# A nanobody against a Nitrospinota STAS domain protein

The target was a STAS domain-containing protein from a Nitrospinota bacterium.

Target sequence: MRIEIKKTGNVTVVELFGNIKTSDDYGLFKDTVDEMLKTGAINIILNCKEVHFINSSGLGRLILASKRVKENGGALKVTNLSDELMELFTFTMLDTKIQIYETEEEALKSFE

Starting nanobody (VHH): EVQLVESGGGLVQAGGSLRLSCVASGISVSLRFMAWYRQPPGNERDWVATIGRSYTKYADSVKGRFTVSRDNAKNTLYLQMNSLEPEDTATYYCWDIRRSIWGQGTLVTVSS

Modelled complex:
């Protein structure tokens, strides 16, 4: 998995590329979230346009990250999920715990 | 502009049936990930049912009594509620999961 970060105002956009399925993927994701929280970046968008697969452990890491961000007074929101990932999110009830937007632009507006 | 408008709520005796409607504009309900939630008086919103592209899923408390469906020609999501109980009393909302958009709600009151 590869991660790119950009900032738009008080929002940090995390672009995820590839899969979230190995311990290296989980470690990279955790370290990225930890660094954002340490520097006060608490309004977070995960853009999943280039995410192809997430296993059950990967979903657990998303839930944990969302909880940690909320505990720091922010929100972690997800965008650009494929239909396959939408089925996974809704089947596992992750959509009830994490706010989903169709596009990055819509998610950015939600932080305004 | 995307809008969701719920209707079909009302007062019904226990054991009765109601069909709720959610008319969408600005989007097609076809192939979209949508859900029904309910908010009992003085409580938080609870998940009721989800309709994805290939499945439906129900809260345990309504399973076997409620059915979610869509009518693409009318651009409408339905919640058929049978064998209603006083505990089903709530304001019912439809929800577009990818848009994070609520309707205004429709009140269902089930009397004993």
């Amino acid at each position: 998995m590869r991660i790119e970060i950009k900032k738009t105002g008080n929002v940090t956009v995390v672009e995820l590329f590839g899969n979230i399925k190995t311990s290296d993927d989980y470690g990279l994701f955790k370290d990225t979230v930890d660094e954002m929280l340490k520097t006060g970046a608490i309004n977070i968008i995960l853009n999943c346009k280039e995410v192809h697969f997430i296993n059950s452990s990967g979903l657990g890491r998303l839930i944990l990250a969302s909880k940690r961000v909320k505990e720091n007074g922010g929100a972690l929101k997800v965008t650009n999920l494929s239909d396959e990932l939408m089925e996974l999110f809704t089947f596992t009830m992750l959509d009830t715990k994490i706010q989903i937007y169709e596009t990055e632009e819509e998610a950015l507006k939600s932080f305004e | 502009e995307v809008q969701l408008v719920e209707s079909g709520g009302g007062l019904v005796q226990a054991g009765g049936s109601l069909r709720l409607s959610c008319v969408a504009s600005g989007i097609s309900v076809s192939l979209r990930f949508m859900a029904w939630y309910r908010q009992p008086p003085g409580n938080e919103r609870d998940w009721v049912a989800t309709i994805g592209r290939s499945y439906t899923k129900y809260a345990d408390s309504v399973k076997g009594r409620f059915t979610v469906s869509r009518d693409n020609a009318k651009n409408t999501l339905y919640l058929q509620m049978n064998s209603l109980e006083p505990e089903d009393t709530a304001t019912y909302y439809c929800w577009d999961i990818r848009r994070s958009i609520w309707g205004q709600g429709t009140l269902v009151t089930v009397s004993s």

The site combined a helical face, including target Asp83, Met86, Glu87, Thr90 and Phe91, with loop residues such as Met93 and Gln99 to Glu102, and the nearby helical Glu106. Numbering runs sequentially along each chain, not by an antibody scheme. All structures and binding changes here were computational predictions, not observations. Each variant was built on, and compared with, the current lead, initially the starting nanobody.

## The CDR3 loop

The first variant, p.Ser100Asp, was predicted to impair binding severely. Binder Ser100 had hydrogen-bonded to the backbone of target Ile100 and rested against Tyr101. With aspartate, no reliable complex emerged, perhaps because a negative charge suited this acidic neighbourhood poorly.

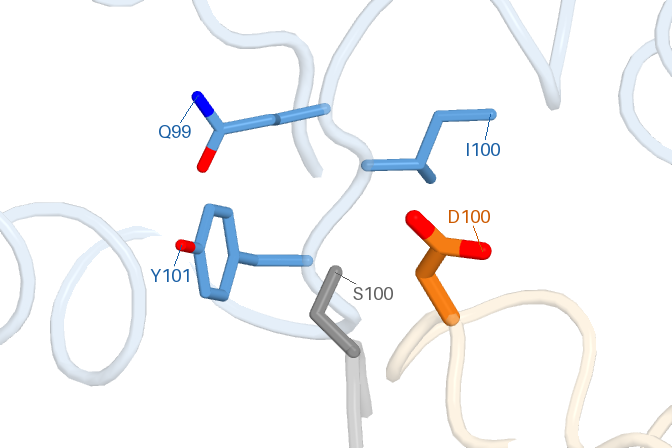
The p.Ser100Asp swap beside target Gln99, Ile100 and Tyr101, with the old side chain gray, the new one orange and target residues blue. The close-ups each come from a single predicted structure, whose polar contacts are dashed; the text follows the consensus of the predictions, so the two can differ.

The swap p.Ile97Glu underperformed badly in silico. Binder Ile97 had nestled against target Met86, Thr90 and Asp95, whereas the glutamate variant could not be placed with confidence. Burying a carboxylate beside a methionine and an aspartate was probably costly.

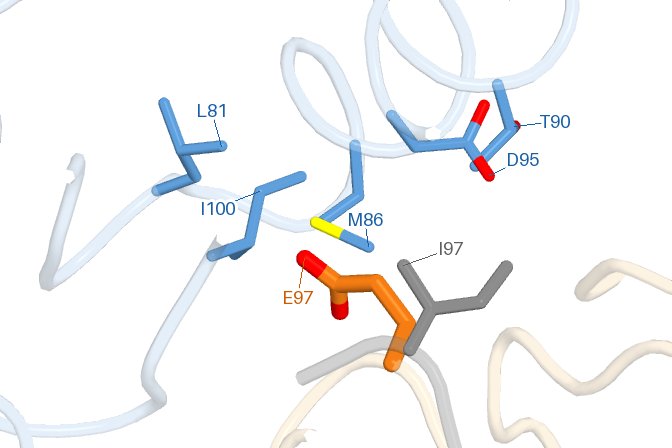
The p.Ile97Glu variant laid onto the earlier pose, near target Met86, Thr90 and Asp95.

With p.Arg98Met, the model predicted impaired binding. Methionine preserved the packing against target Met86 and Glu102 and the backbone hydrogen bond to Glu102. It lost arginine's salt bridge to Asp83 and hydrogen bonds to the Leu81 and Ser82 backbone, suggesting that the charged tip mattered. Binder Arg99 also lost its bridge to Glu102.

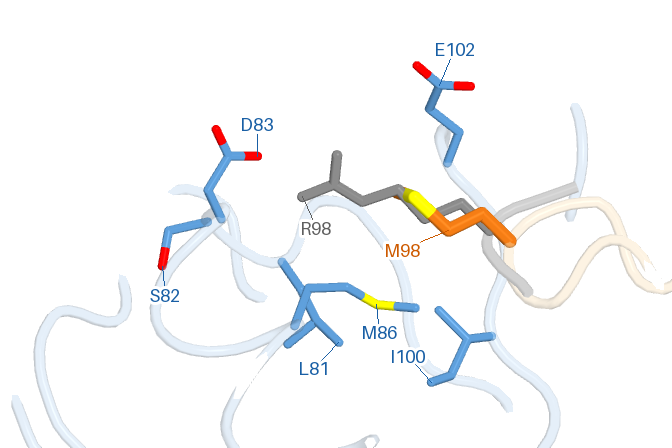
The p.Arg98Met swap among target Leu81, Ser82, Asp83, Met86 and Glu102.

## CDR1 and CDR2 along the helical face

In CDR1, p.Phe33Tyr underperformed in silico. The ring still lay across target Met86, Glu87 and Thr90, and the new hydroxyl hydrogen-bonded to Glu87, while binder Arg53 lost its packing against Asp83. The added bond evidently brought no net benefit.

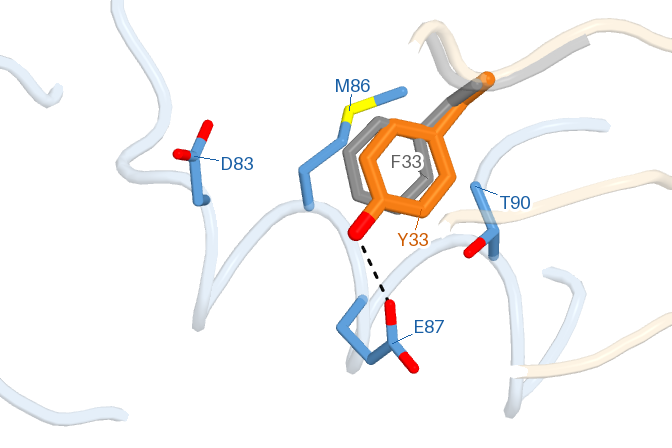
The p.Phe33Tyr swap beside target Asp83, Met86, Glu87 and Thr90.

The pair p.Tyr55Phe/p.Ser100Gln was predicted to improve binding and became the current lead. In CDR2, Phe55 kept the ring's contacts with target Glu87, Thr90 and Phe91 but gave up tyrosine's hydrogen bonds to Thr90 and the Phe91 backbone. In CDR3, Gln100 retained serine's contacts and also reached target Gln99. Elsewhere, binder Ile97 left Thr90, and Arg98 left the Ser82 backbone. Neither swap was tested alone, so the credit could not be divided.

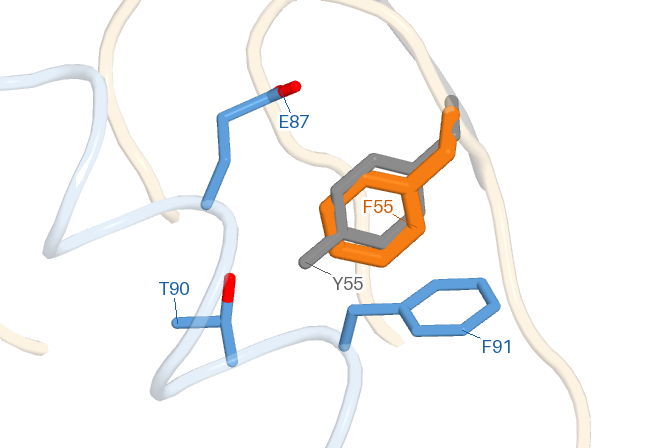
The p.Tyr55Phe swap against target Glu87, Thr90 and Phe91.

The CDR2 swap p.Lys57Leu was predicted to impair binding. Lysine had hydrogen-bonded to the backbone of target Phe91 and lain against Met93; leucine merely touched Phe91. This hydrophobic-looking spot seemed to prefer a long side chain ending in a hydrogen-bond donor.

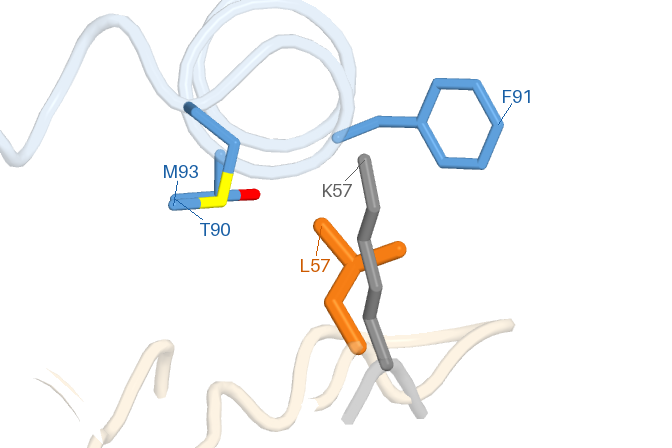
The p.Lys57Leu swap near target Thr90, Phe91 and Met93.

Back in CDR1, p.Ser30Asp left predicted binding essentially unchanged and was not kept. Neither residue engaged the target consistently. Other contacts shuffled without net effect: binder Arg32 traded target Glu102 for Asp83, and Ile97 traded Met86 for Thr90.

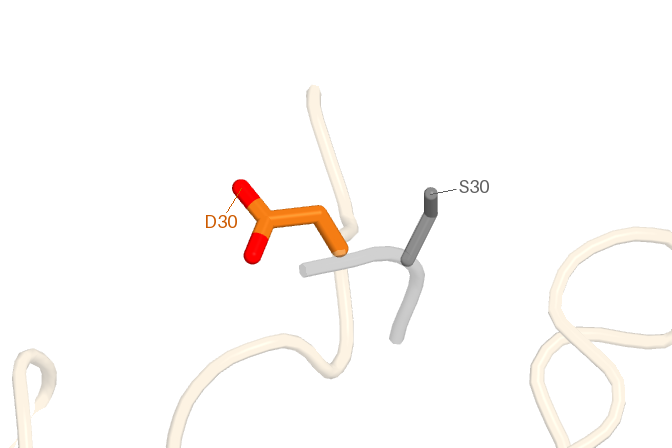
The p.Ser30Asp swap, with the old binder laid onto the new pose and no target residue close enough to draw.

The CDR2 variant p.Gly52Ala outperformed the current lead in silico and replaced it. Glycine had only grazed target Glu87, and alanine brushed Thr90 as well. Binder Thr50 gained contact with Thr90, and Arg98 a salt bridge to Glu102. The methyl may have filled a small gap or steadied the loop.

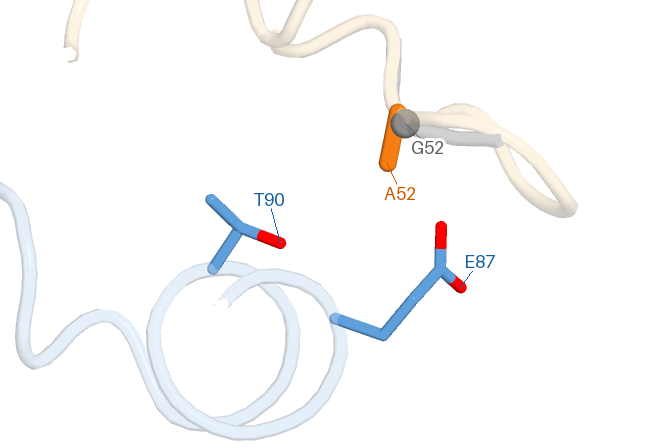
The p.Gly52Ala swap beside target Glu87 and Thr90.

## CDR3 at the target's glutamates, with CDR2 partners

Impaired binding was predicted for p.Arg99Tyr. In the current lead, binder Arg99 lay against target Glu106 and formed a salt bridge with it. Tyrosine made no lasting contact, consistent with this acidic patch favoring a cation.

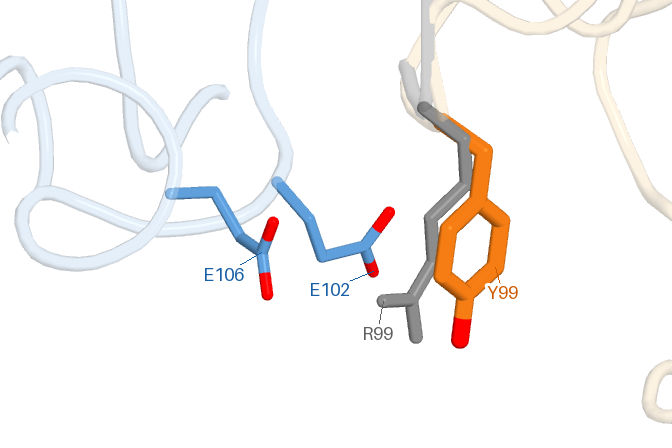
The p.Arg99Tyr swap near target Glu102 and Glu106.

The combination p.Lys57Phe/p.Arg99Trp underperformed by a wide margin in silico, yielding no dependable complex. Bulky rings replaced both the lysine that bonded to the target Phe91 backbone and the arginine that paired with Glu106. Either loss could have contributed.

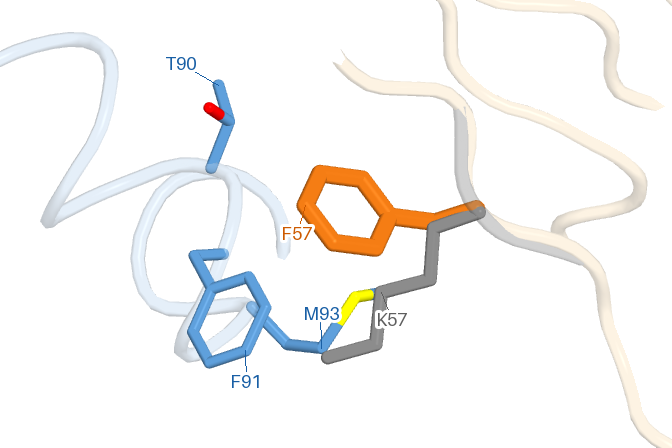
The p.Lys57Phe swap, with the variant laid onto the earlier pose, near target Thr90, Phe91 and Met93.

For p.Arg99Lys, the model predicted improved binding, and it became the current lead. Lysine formed salt bridges with both target Glu102 and Glu106, where arginine had reached only Glu106, although binder Arg98 gave up its own bridge to Glu102. The compact ammonium group may have fitted better between the carboxylates.

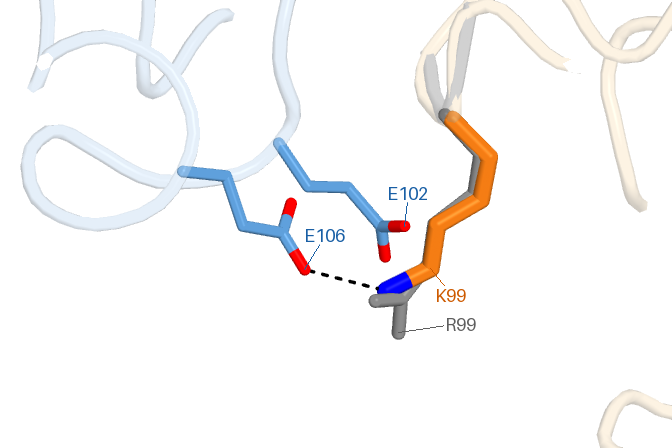
The p.Arg99Lys swap with target Glu102 and Glu106.

The variant p.Ser54Arg/p.Lys99Arg underperformed in silico. In CDR2, Arg54 kept the backbone hydrogen bond to target Glu87 but exchanged serine's side-chain bond for packing, without forming a salt bridge. The restored Arg99 again engaged only Glu106. Reversing the previous gain could have explained the decline, leaving the effect of Arg54 uncertain.

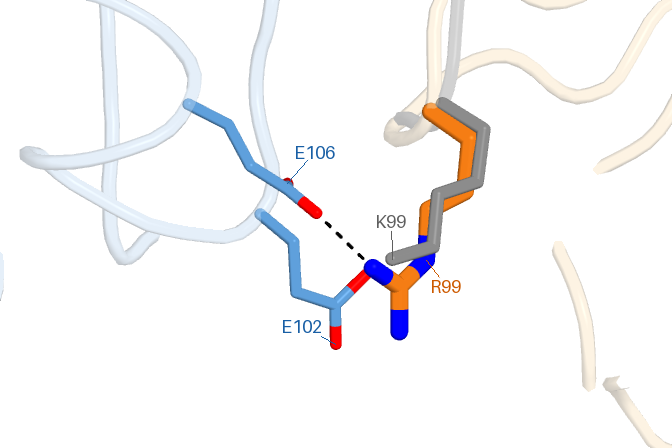
The p.Lys99Arg swap beside target Glu102 and Glu106.

## CDR2 around target Glu87

With p.Ser54Thr, predicted binding held level, and serine stayed. Threonine preserved the backbone and side-chain hydrogen bonds to target Glu87 and added some packing against it, to no evident advantage.

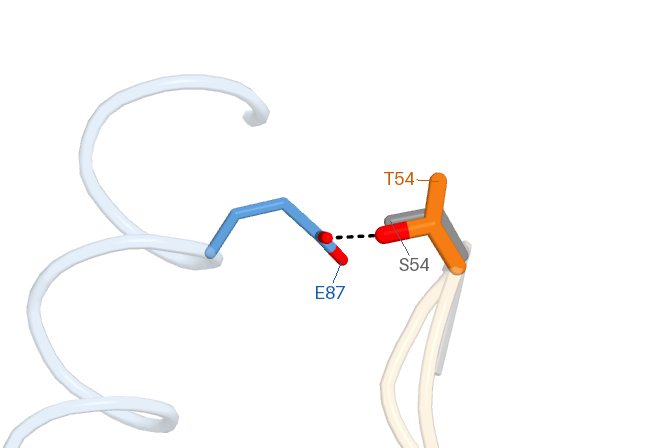
The p.Ser54Thr swap beside target Glu87.

The swap p.Ala52Lys was predicted to impair binding drastically. Alanine had lightly touched target Glu87 and Thr90, but with lysine the model found no trustworthy arrangement. Despite the nearby negative charge, the space was probably too tight for a long side chain.

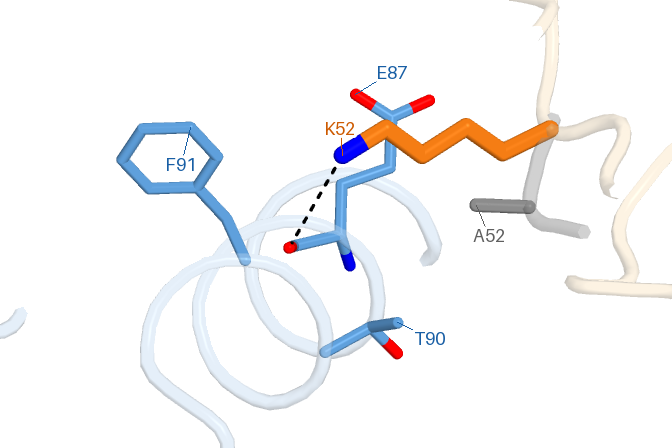
The p.Ala52Lys swap near target Glu87, Thr90 and Phe91.

In silico, p.Ser54Gln performed on a par with the current lead and was set aside. Glutamine leaned against target Glu87 and lost serine's side-chain hydrogen bond, while the backbone bond persisted. That backbone bond, common to serine, threonine and glutamine, seemed to matter more than the side chain.

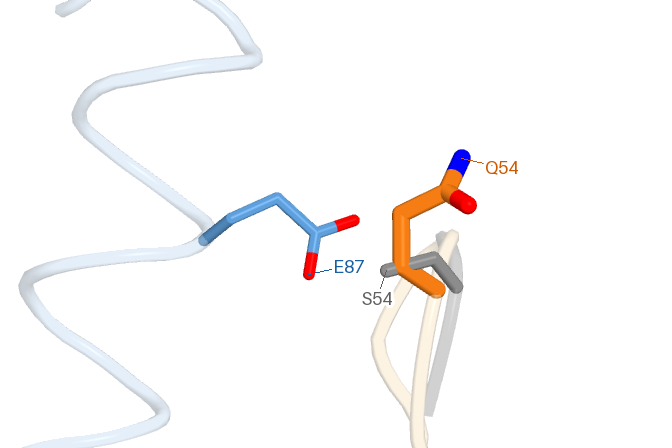
The p.Ser54Gln swap beside target Glu87.

## Contacts from target Asp83 to Asp95

A steep impairment of binding was predicted for p.Arg53Gln/p.Arg98Val, with no credible complex. Both binder arginines, in CDR2 and CDR3, had formed salt bridges with target Asp83, and Arg98 had also contacted Leu81, Met86 and Glu102. Removing both charges likely stripped away an anchor, though their shares could not be separated.

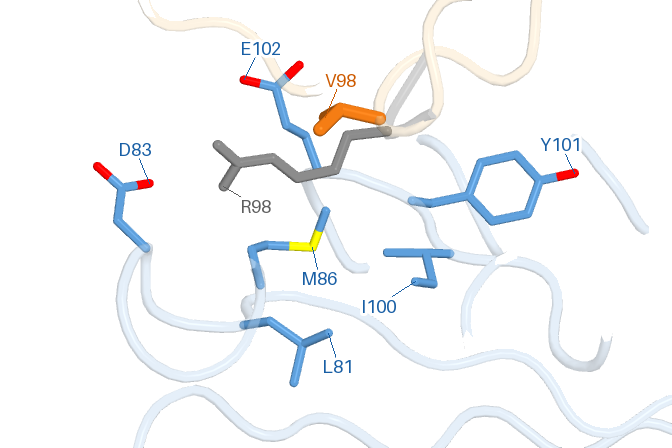
The p.Arg98Val swap, with the variant laid onto the earlier pose, near target Leu81, Asp83, Met86 and Glu102.

Tried on the current lead, p.Phe33Tyr made no appreciable difference in silico and was not adopted. Tyrosine kept the ring contacts with target Met86, Glu87 and Thr90 and hydrogen-bonded to Glu87 and the Asp83 backbone. Meanwhile, binder Ile97 lost Met86 and Arg98 lost Leu81. The swap's effect depended on its background, but in neither case did extra hydrogen bonding help overall.

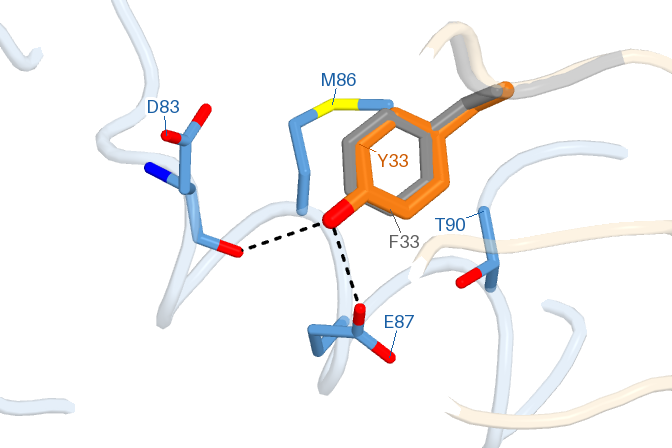
The p.Phe33Tyr swap among target Asp83, Met86, Glu87 and Thr90.

The pair p.Lys57Leu/p.Ile97Thr underperformed in silico. Leucine again lost the bond to the target Phe91 backbone and the Met93 contact, while Thr97 still touched Met86 and Asp95 as isoleucine had. Binder Arg98 also lost its bond to Leu81. Since Leu57 alone had been unfavorable earlier, threonine's contribution remained unclear.

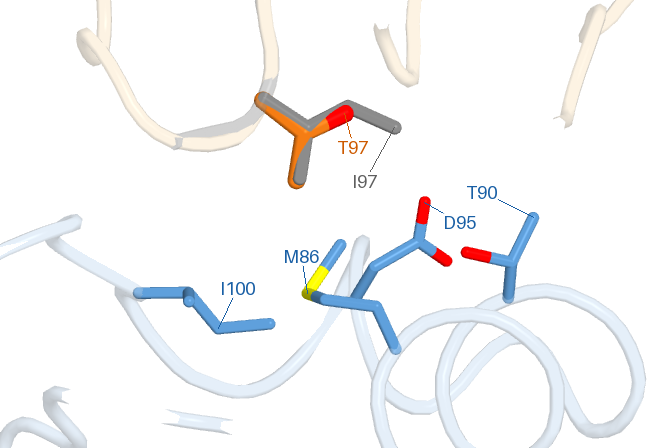
The p.Ile97Thr swap near target Met86, Thr90 and Asp95.

The variant p.Ser54Arg/p.Lys57Asp was predicted to impair binding greatly, and its position on the target was unresolved. Ser54 had bonded to target Glu87, and Lys57 to the Phe91 backbone. Arg54 had allowed a complex before, so suspicion fell on Asp57, which was shorter than lysine and could not donate its hydrogen bond. The swap was not isolated, however.

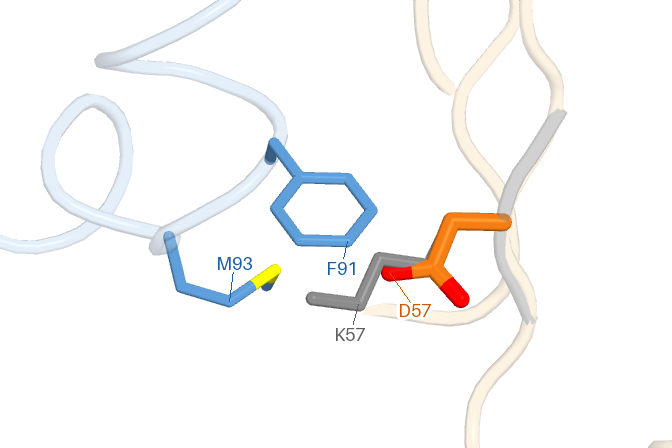
The p.Lys57Asp swap, with the variant laid onto the earlier pose, near target Phe91 and Met93.

## What the target asked of a binder

The best design carried p.Gly52Ala/p.Tyr55Phe/p.Arg99Lys/p.Ser100Gln. It far outperformed the starting nanobody in silico, with a confidently predicted interface.

Final sequence: EVQLVESGGGLVQAGGSLRLSCVASGISVSLRFMAWYRQPPGNERDWVATIARSFTKYADSVKGRFTVSRDNAKNTLYLQMNSLEPEDTATYYCWDIRKQIWGQGTLVTVSS

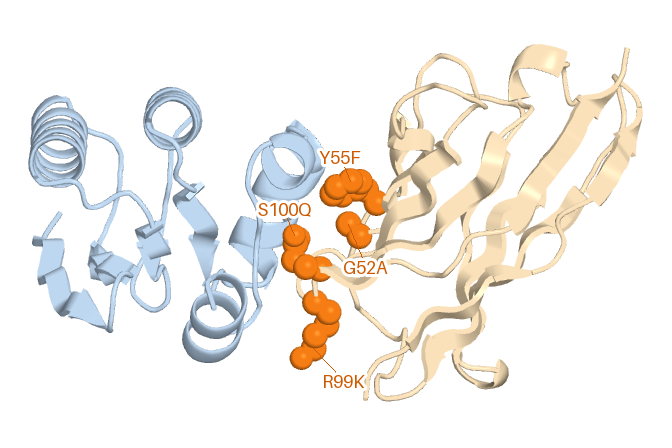
The whole final complex, with the target pale blue, the binder pale orange and side chains that differ from the start as orange spheres.

The predictions favored positive charges facing the target's acidic residues: binder Arg53 and Arg98 at Asp83, and Lys99 at Glu102 and Glu106. Between these, they favored a largely nonpolar layer of binder Phe33, Phe55 and Ile97 over target Met86, Glu87, Thr90 and Phe91. Binder Lys57 supplied both a donor for the Phe91 backbone and contact with Met93, which framework Trp47 also touched.

Binder position 52 was best kept small, with alanine preferred. Position 54 accepted serine, threonine or glutamine, and position 100 suited a neutral polar residue that bonded to the target Ile100 backbone. Gln100 and Phe55 were supported only as a pair.

The predictions argued against acids at binder positions 97 and 100, lysine at 52, and replacing the cations at 57, 98 or 99 with hydrophobic or aromatic residues. An added hydrogen bond, as with Tyr33, was no guarantee of better predicted binding.